Side-chain changes in a minibinder against endodeoxyribonuclease RusA

The target sequence, from RusA: MGFKTYKYRLPFKPDTVNSHWIITSRGKALSKEGKQFRKDVQNYIKLYKIYRFVGEIKVRIKLFFKDKRKRDVDNYLKGILDSFNGILWNDDSQIYCLQVTKELSKDNFFEIEIEGTE

The starting binder, 87 residues long: MEEIRKELQSVIKKYPEEGVTEDMYDKLLSIAEKLKEEASPEQQKELQDIIDYLKEKAKSSDNRNRVYFQMIVALKEIIDEIEKEQQ

Co-folded model of the target and the binder:
């Protein structure tokens, strides 16, 4: 228990807001892609036995895309944060600093770096 | 089984830092083939499906990291199942 910094590379393309959820007659629900994204995150956490953070955290997200298509970086935040909420941290209100960048890469993936108290 | 587990653990340990390496295709294929020798007939079917998926999808450029990750998870689950049954 103490102040820690963890950096994780997740090997899949992040979902946009529109790809993570669908609108139904009963309201917002996870899409097929959103369900799979959450499952992949859960498997990653289970495979590497990552601990939940308590208290205030700083989160840095780095998005890696294979092409230079126009992308708003904030379109990816909600799906990523939603997938870690309740798993790596208890509530998004714990985040006192959130940083997101995008980069060109040969593969689609993302990195998340979390600073805080475990 | 212990050697097979150690081979997969090496891949698991390196993956967060290195991602998909040039030899990962051959390593995962080899692990799957070796596991068939320890597996039940039902598990042999699952392993063949994994092998076929790897051969079909591993060279896809869109999401190859995800393909390899899914293979690592699937192989680990089968190893865990076989070892549990052998206890």
């Amino acid at each position: 228990m103490g102040f820690k910094t963890y950096k994780y590379r997740l090997p899949f393309k992040p979902d946009t807001v529109n790809s993570h959820w669908i609108i139904t007659s009963r309201g917002k629900a996870l899409s097929k892609e959103g369900k799979q994204f959450r499952k992949d995150v859960q498997n990653y956490i289970k495979l590497y036995k990552i601990y939940r953070f308590v208290g205030e955290i700083k989160v840095r997200i780095k998005l890696f895309f294979k092409d230079k298509r126009k992308r708003d970086v904030d379109n990816y935040l909600k799906g990523i944060l939603d997938s870690f909420n309740g798993i790596l941290w208890n509530d998004d209100s714990q985040i006192y600093c959130l940083q997101v960048t995008k980069e060109l890469s040969k593969d689609n993936f993302f990195e998340i770096e979390i600073e805080g108290t475990e | 089984m212990e050697e097979i587990r150690k081979e997969l653990q090496s891949v698991i340990k390196k993956y967060p830092e290195e991602g998909v390496t040039e030899d990962m295709y051959d390593k995962l294929l080899s692990i799957a083939e070796k596991l068939k020798e320890e597996a039940s007939p039902e598990q042999q079917k699952e392993l063949q499906d994994i092998i076929d998926y790897l051969k079909e999808k591993a060279k896809s450029s869109d999401n190859r990291n995800r393909v390899y990750f899914q293979m690592i998870v699937a192989l680990k689950e089968i190893i865990d199942e076989i070892e549990k049954e052998q206890q």

The site combined a target loop bearing Pro11 and Phe12, a helical face bearing Asp40, Asn43, Tyr44 and Leu47, and further loop residues including Tyr48, Lys66, Asp107 and Asn108. The binder met it with its first and fourth helices and the loop preceding the fourth. Below, target residues are called such, and all others are the binder's.

None of these binders was made or assayed; both structures and outcomes were computed. Each variant was built from, and compared with, the best design up to that point, called the reference.

1. Carrying valine in place of Tyr15 and serine in place of Val73, the binder formed a far weaker predicted interaction than the reference. Tyr15 had rested on target Pro11, and Val73 on target Asn43. The variant could not be placed reliably on the target. Both smaller side chains may have covered less surface, but their effects could not be separated.

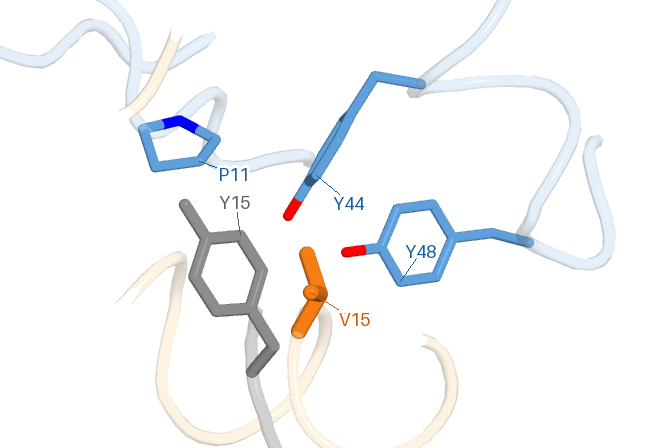
Valine (orange) in place of Tyr15 (gray), with target Pro11, Tyr44 and Tyr48 (blue). The close-ups each come from a single predicted structure, whose polar contacts are dashed; some don't hold up in repeat predictions, and the text doesn't count them.

2. According to the model, glutamine in place of Asn63 and tyrosine in place of Phe69 probably impaired recognition severely. Asn63 had only grazed the target, whereas Phe69 had nestled among target Pro11, Phe12, Asn43, Tyr44 and Leu47. No dependable pose emerged. One possible cause was the cost of burying a hydroxyl in that largely nonpolar patch.

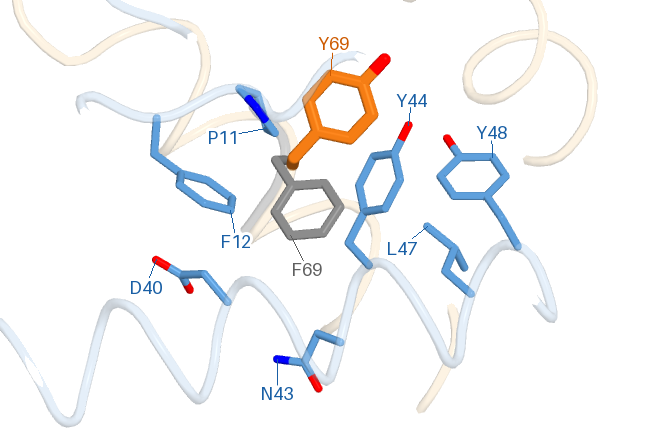
Tyrosine in place of Phe69, overlaid on the earlier pose, with target Pro11, Phe12, Tyr44 and Leu47.

3. Against the reference, histidine in place of Gly19 with lysine in place of Arg66 was computed to be far worse. Gly19 had scarcely reached target Arg9. Arg66 had packed against target Phe12, formed a salt bridge with target Asp40, and hydrogen-bonded to target Pro11 backbone to backbone. The new arrangement was uncertain, but keeping a positive charge at position 66 did not protect this variant.

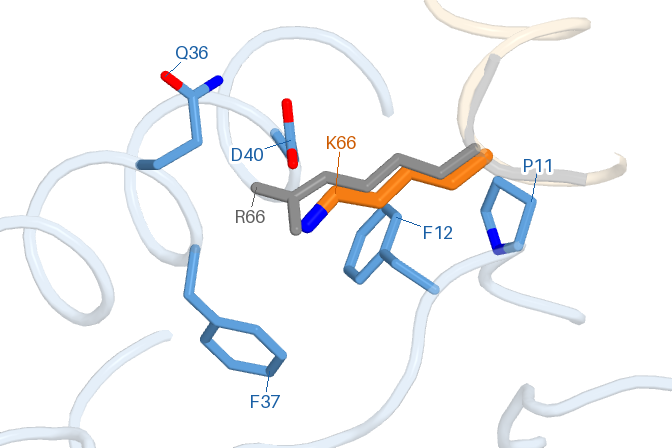
Lysine in place of Arg66, overlaid on the earlier pose, with target Pro11, Phe12 and Asp40.

4. Introduced into this binder, glutamate in place of Asn63 and arginine in place of Asn65 were a setback for predicted binding. Asn63 had been peripheral, while Asn65 had lain against target Pro11 and Asp107. Arginine might in principle have paired with that aspartate, but there was no trustworthy pose to show such a pairing or explain the decline.

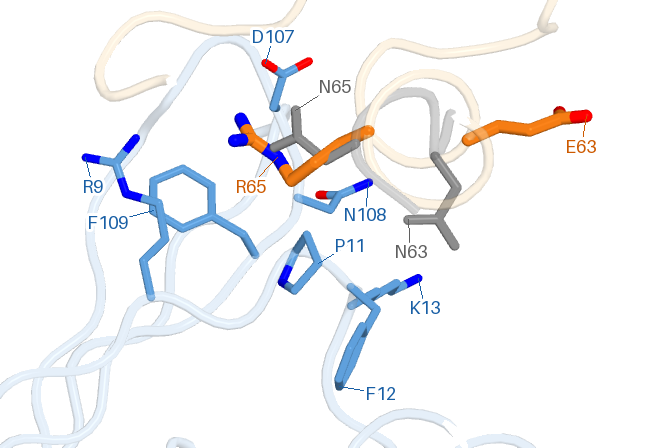
Arginine in place of Asn65 and glutamate in place of Asn63, overlaid on the earlier pose, with target Pro11, Lys13 and Asp107.

5. If tested, aspartate in place of Gly19 with leucine in place of Phe69 was expected to come out far behind the reference. The binding geometry was unresolved. Leucine, though hydrophobic, may have filled the space between the target's loop and helix less well than the flat ring. Losing a flexible loop glycine near target Arg9 could also have mattered.

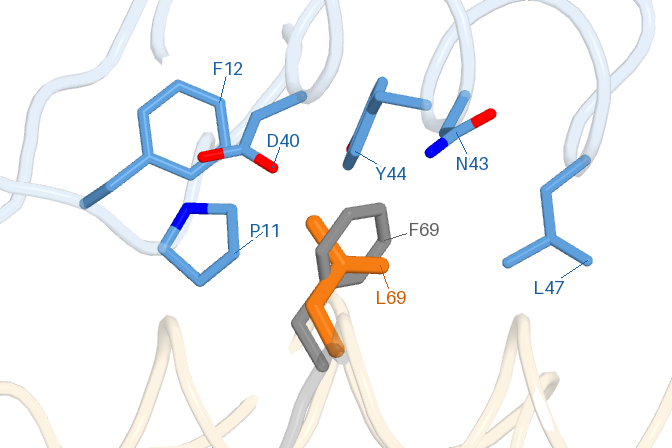
Leucine in place of Phe69, overlaid on the earlier pose, with target Phe12, Tyr44 and Leu47.

6. As for arginine in place of Pro16 and glycine in place of Arg66, this variant was predicted to bind more loosely. Pro16 had leaned on target Tyr48. The model settled on no clear pose, but glycine had no side chain to offer target Phe12 or Asp40, which plausibly contributed.

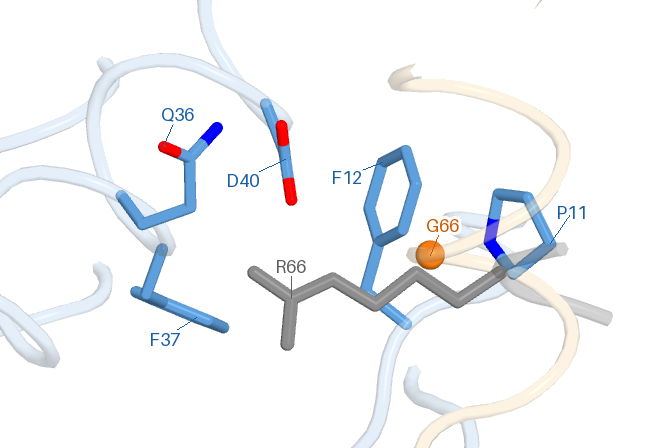
Glycine in place of Arg66, with target Pro11, Phe12 and Asp40.

7. With asparagine in place of Ile12 and glutamine in place of Glu17, the modelled interaction was much weaker than that of the reference. Ile12 had packed against target Leu47 and Tyr48, its backbone hydrogen-bonded to the latter; Glu17 had merely brushed target Arg9. The variant's placement was doubtful, and a polar amide was presumably a poor partner for the leucine and aromatic ring.

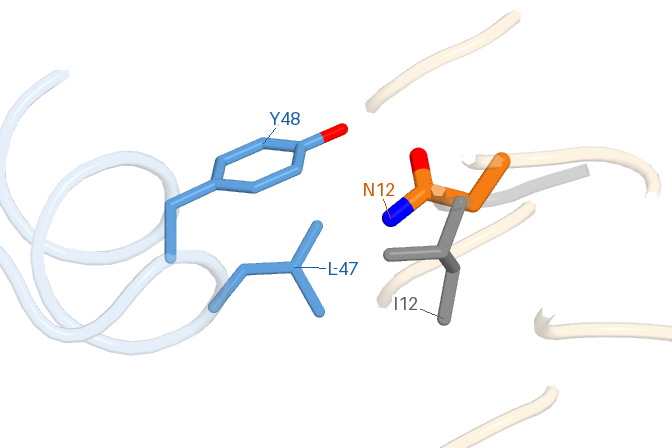
Asparagine in place of Ile12, overlaid on the earlier pose, with target Leu47 and Tyr48.

8. Per the model, leucine in place of Asn65 and histidine in place of Arg66 probably enhanced recognition greatly. Leu65 kept the contacts with target Pro11 and Asp107 and added target Phe109. His66 retained those with target Pro11 and Phe12, and met target Asp40 through packing and a hydrogen bond instead of a salt bridge. New hydrogen bonds also joined the Asp62 backbone to target Lys66, and Asn63 to target Asn108. Broader nonpolar contact beside a compact polar partner may have explained the gain, though neither mutation was tried alone. This variant replaced the starting design as the reference.

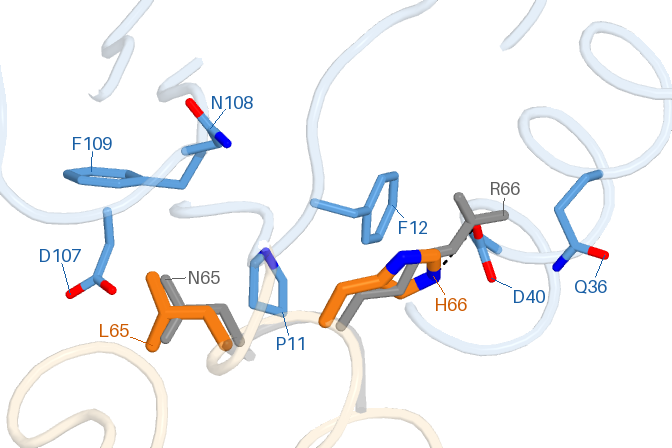
Histidine in place of Arg66 and leucine in place of Asn65, with target Pro11, Phe12, Asp40 and Phe109.

9. Compared with that reference, arginine in place of Lys34 with methionine in place of Ile72 was computed to be better. Position 34 made no lasting target contact in either form. Ile72 had skimmed target Leu47, and Met72 also skimmed target Tyr48. These light contacts explained little, although elsewhere Val73 gained packing against target Leu47 and Glu77 a salt bridge to target Lys46. Both mutations were carried forward.

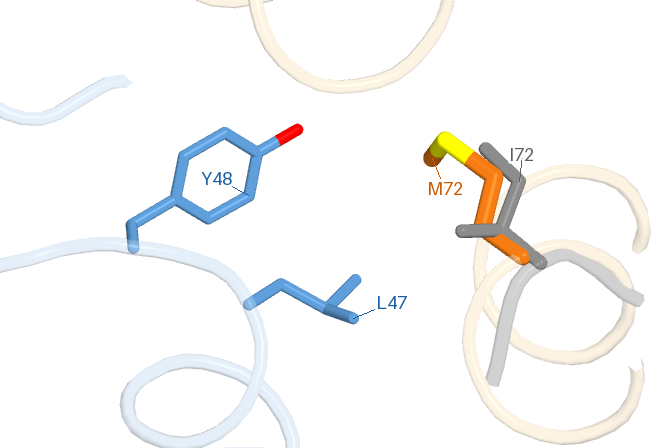
Methionine in place of Ile72, with target Leu47 and Tyr48.

10. Introducing glutamine in place of Leu65 and isoleucine in place of Phe69 was a major setback for modelled binding. Leu65 had covered target Pro11, Asp107 and Phe109, while Phe69 had spanned the target's loop and helix. No convincing pose remained. Exchanging one nonpolar group for an amide, and a ring for a branched chain, perhaps disturbed both neighbouring patches.

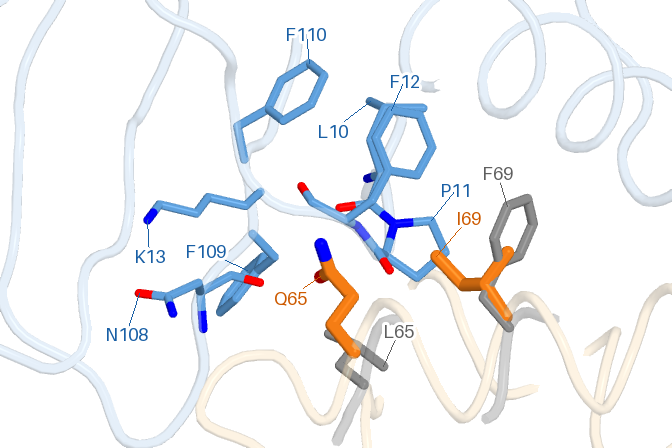
Isoleucine in place of Phe69 and glutamine in place of Leu65, overlaid on the earlier pose, with target Pro11, Phe12 and Phe109.

11. In a test, phenylalanine in place of His66, glycine in place of Lys76 and alanine in place of Glu77 would have been expected to fall far behind the reference. The hydrogen bond to target Asp40 and the salt bridge to target Lys46 disappeared, and Gly76 hardly reached target Leu47, where lysine had packed. The binder shifted, setting Phe66 against a patch including target His20, Trp21 and Phe37. The new contacts apparently could not replace the hold on the target helix.

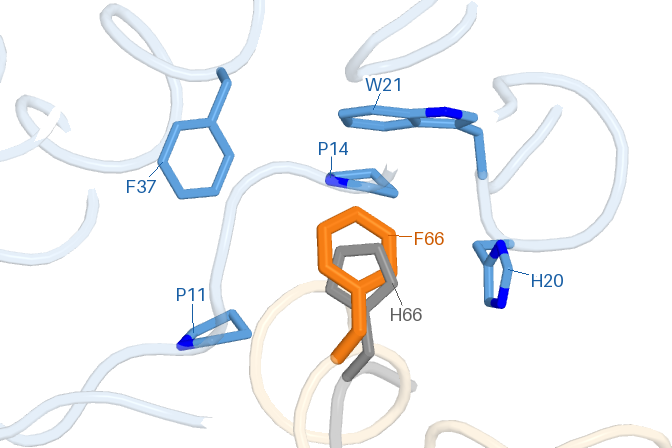
Phenylalanine in place of His66, the old binder overlaid on the new pose, with target His20, Trp21 and Phe37.

12. For histidine in place of Asn63 and tryptophan in place of Phe69, the prediction was much looser binding. In a displaced pose, position 63 traded its hydrogen bond to target Asn108 for packing against target Lys13 and Trp21. Trp69 kept the nonpolar partners but lost target Asp40 and Asn43, while Val73 and Glu77 lost their contacts. The larger ring may have fitted poorly, and new salt bridges to target Lys13 and Arg26 did not compensate.

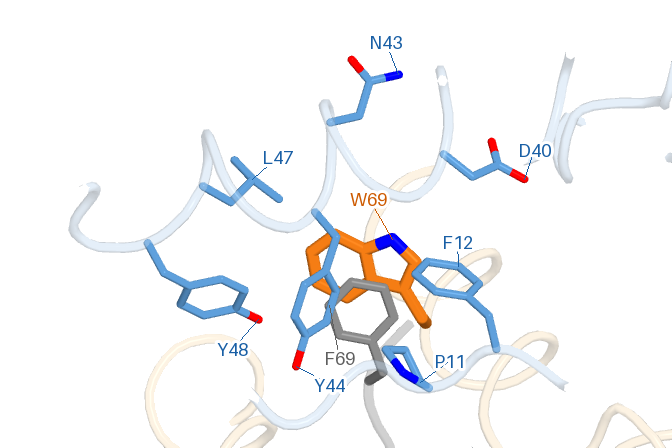
Tryptophan in place of Phe69, with target Pro11, Phe12, Tyr44 and Leu47.

13. Carrying phenylalanine in place of Tyr15, asparagine in place of Pro16 and lysine in place of Ile51, the binder formed a stronger predicted interaction than the reference. Phe15 stayed on target Pro11 but gave up the packing and backbone hydrogen bond that Tyr15 by then made with target Arg9. Asn16 lay against target Tyr48, as proline had, and position 51 had no consistent target contact. The contacts did not account for the gain. This variant became the reference.

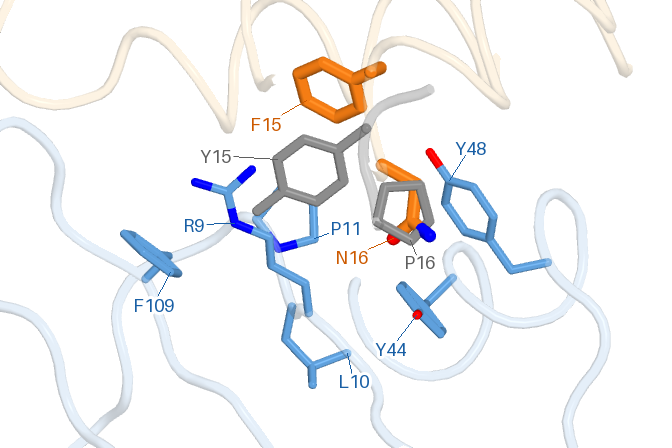
Phenylalanine in place of Tyr15 and asparagine in place of Pro16, with target Arg9, Pro11 and Tyr48.

14. The model indicated that leucine in place of Ile12, alanine in place of Asp62 and aspartate in place of Phe69 probably harmed recognition badly. No credible pose was found. Alanine could not keep Asp62's salt bridge to target Lys66, and leucine altered the shape facing target Leu47 and Tyr48. A carboxylate at position 69 seemed ill suited to a nonpolar patch bordered by target Asp40.

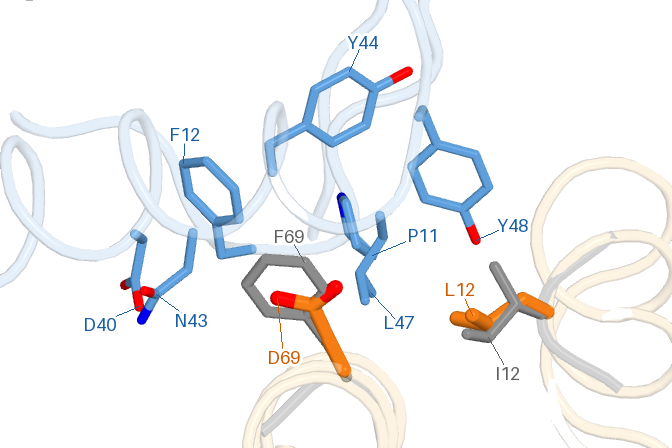
Aspartate in place of Phe69 and leucine in place of Ile12, overlaid on the earlier pose, with target Phe12, Asp40, Leu47 and Tyr48.

15. Set beside the reference, glycine in place of Asn16 with proline in place of Phe69 was calculated to be far worse. The binder moved, and Pro69 retained only target Phe12 and Asn43. Leu65 left its former partners for target Phe12, and position 16 exchanged target Tyr48 for a backbone hydrogen bond to target Arg9. Besides removing the aromatic ring, proline may have distorted the fourth helix.

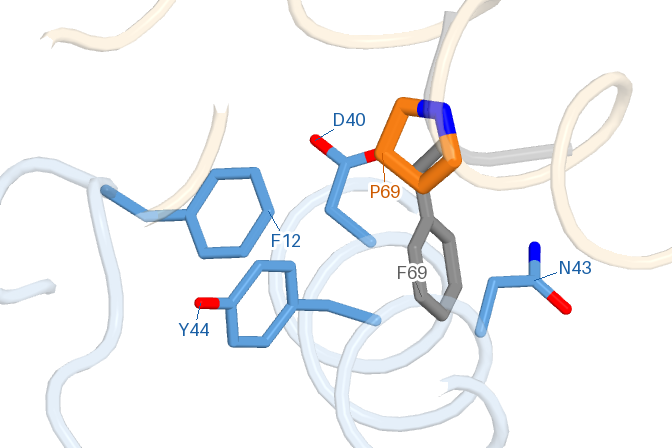
Proline in place of Phe69, the old binder overlaid on the new pose, with target Phe12 and Asn43.

16. Placed in this binder, leucine in place of Phe15 and threonine in place of Ser61 set predicted binding back. Leu15 lost target Pro11 and only just reached target Tyr48. Thr61 gained a backbone hydrogen bond to target Lys66, but His66 lost its own to target Pro11. A ring at position 15 may have covered that proline better.

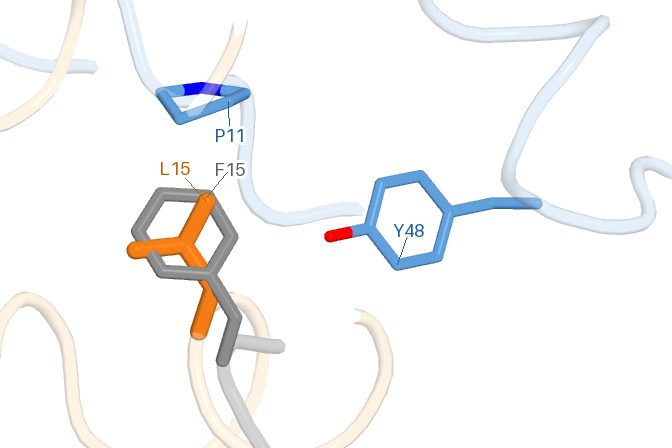
Leucine in place of Phe15, with target Pro11 and Tyr48.

17. If assayed, phenylalanine in place of His66 with threonine in place of Val73 was expected to trail the reference by a wide margin. Phe66 still lay against target Phe12 and Asp40, but without the hydrogen bonds to that aspartate and to target Pro11. Thr73 kept target Asn43 but lost target Leu47, and Glu77's salt bridge disappeared. Aromatic packing alone seemed insufficient at position 66, although threonine may have shared the blame.

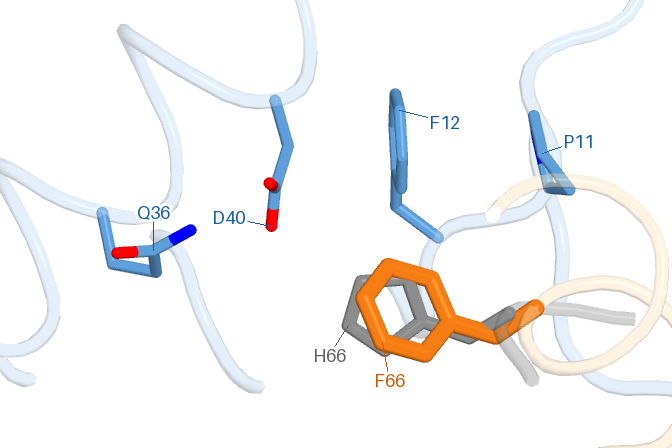
Phenylalanine in place of His66, with target Pro11, Phe12 and Asp40.

18. As for glutamine in place of Glu18, histidine in place of Gln70 and tyrosine in place of Glu77, the modelled binding was looser. Position 18 still had no steady partner, while position 70 went from faint contact to a hydrogen bond with target Asp40. Tyr77 hydrogen-bonded to target Asn43 and lay against target Lys46. These additions may not have repaid the loss of the salt bridge to that lysine and of His66's backbone bond to target Pro11.

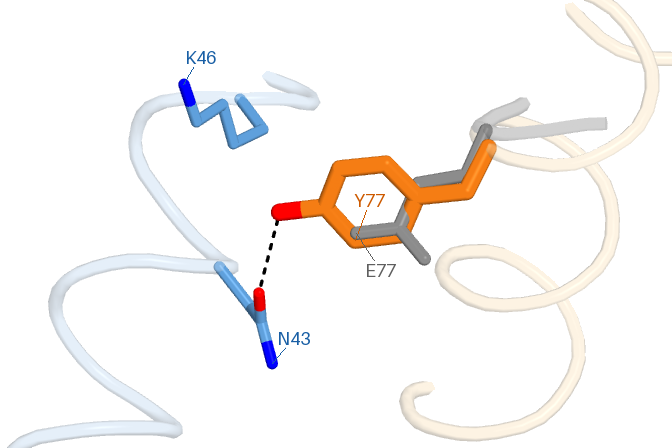
Tyrosine in place of Glu77, with target Asn43 and Lys46.

The best design was variant 13, predicted to bind far better than the start. It had acquired Phe15, Asn16, Arg34, Lys51, Leu65, His66 and Met72.

Its sequence: MEEIRKELQSVIKKFNEEGVTEDMYDKLLSIAERLKEEASPEQQKELQDIKDYLKEKAKSSDNRLHVYFQMMVALKEIIDEIEKEQQ

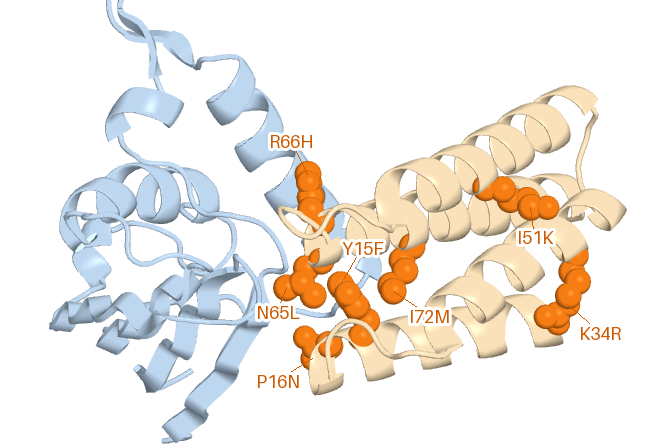
The whole final complex, with the target pale blue, the binder pale orange and side chains differing from the start as orange spheres.

The predictions favored an interface carried by the fourth helix. They preferred phenylalanine at 69 between the target's loop and helix, nonpolar leucine at 65 against target Pro11 and Phe109, and histidine at 66, able both to pack against target Phe12 and to hydrogen-bond to target Asp40. Support came from nonpolar Ile12 and Val73 beside target Leu47, an aromatic ring at 15 on target Pro11, and acidic residues at 62 and 77 facing target Lys66 and Lys46.

They disfavored every variant that replaced Phe69, as well as those with lysine, glycine or phenylalanine at 66, arginine or glutamine at 65, smaller aliphatic residues at 15, or polar residues at 12 or 73. Because mutations always came in combination, each of these preferences remained an inference.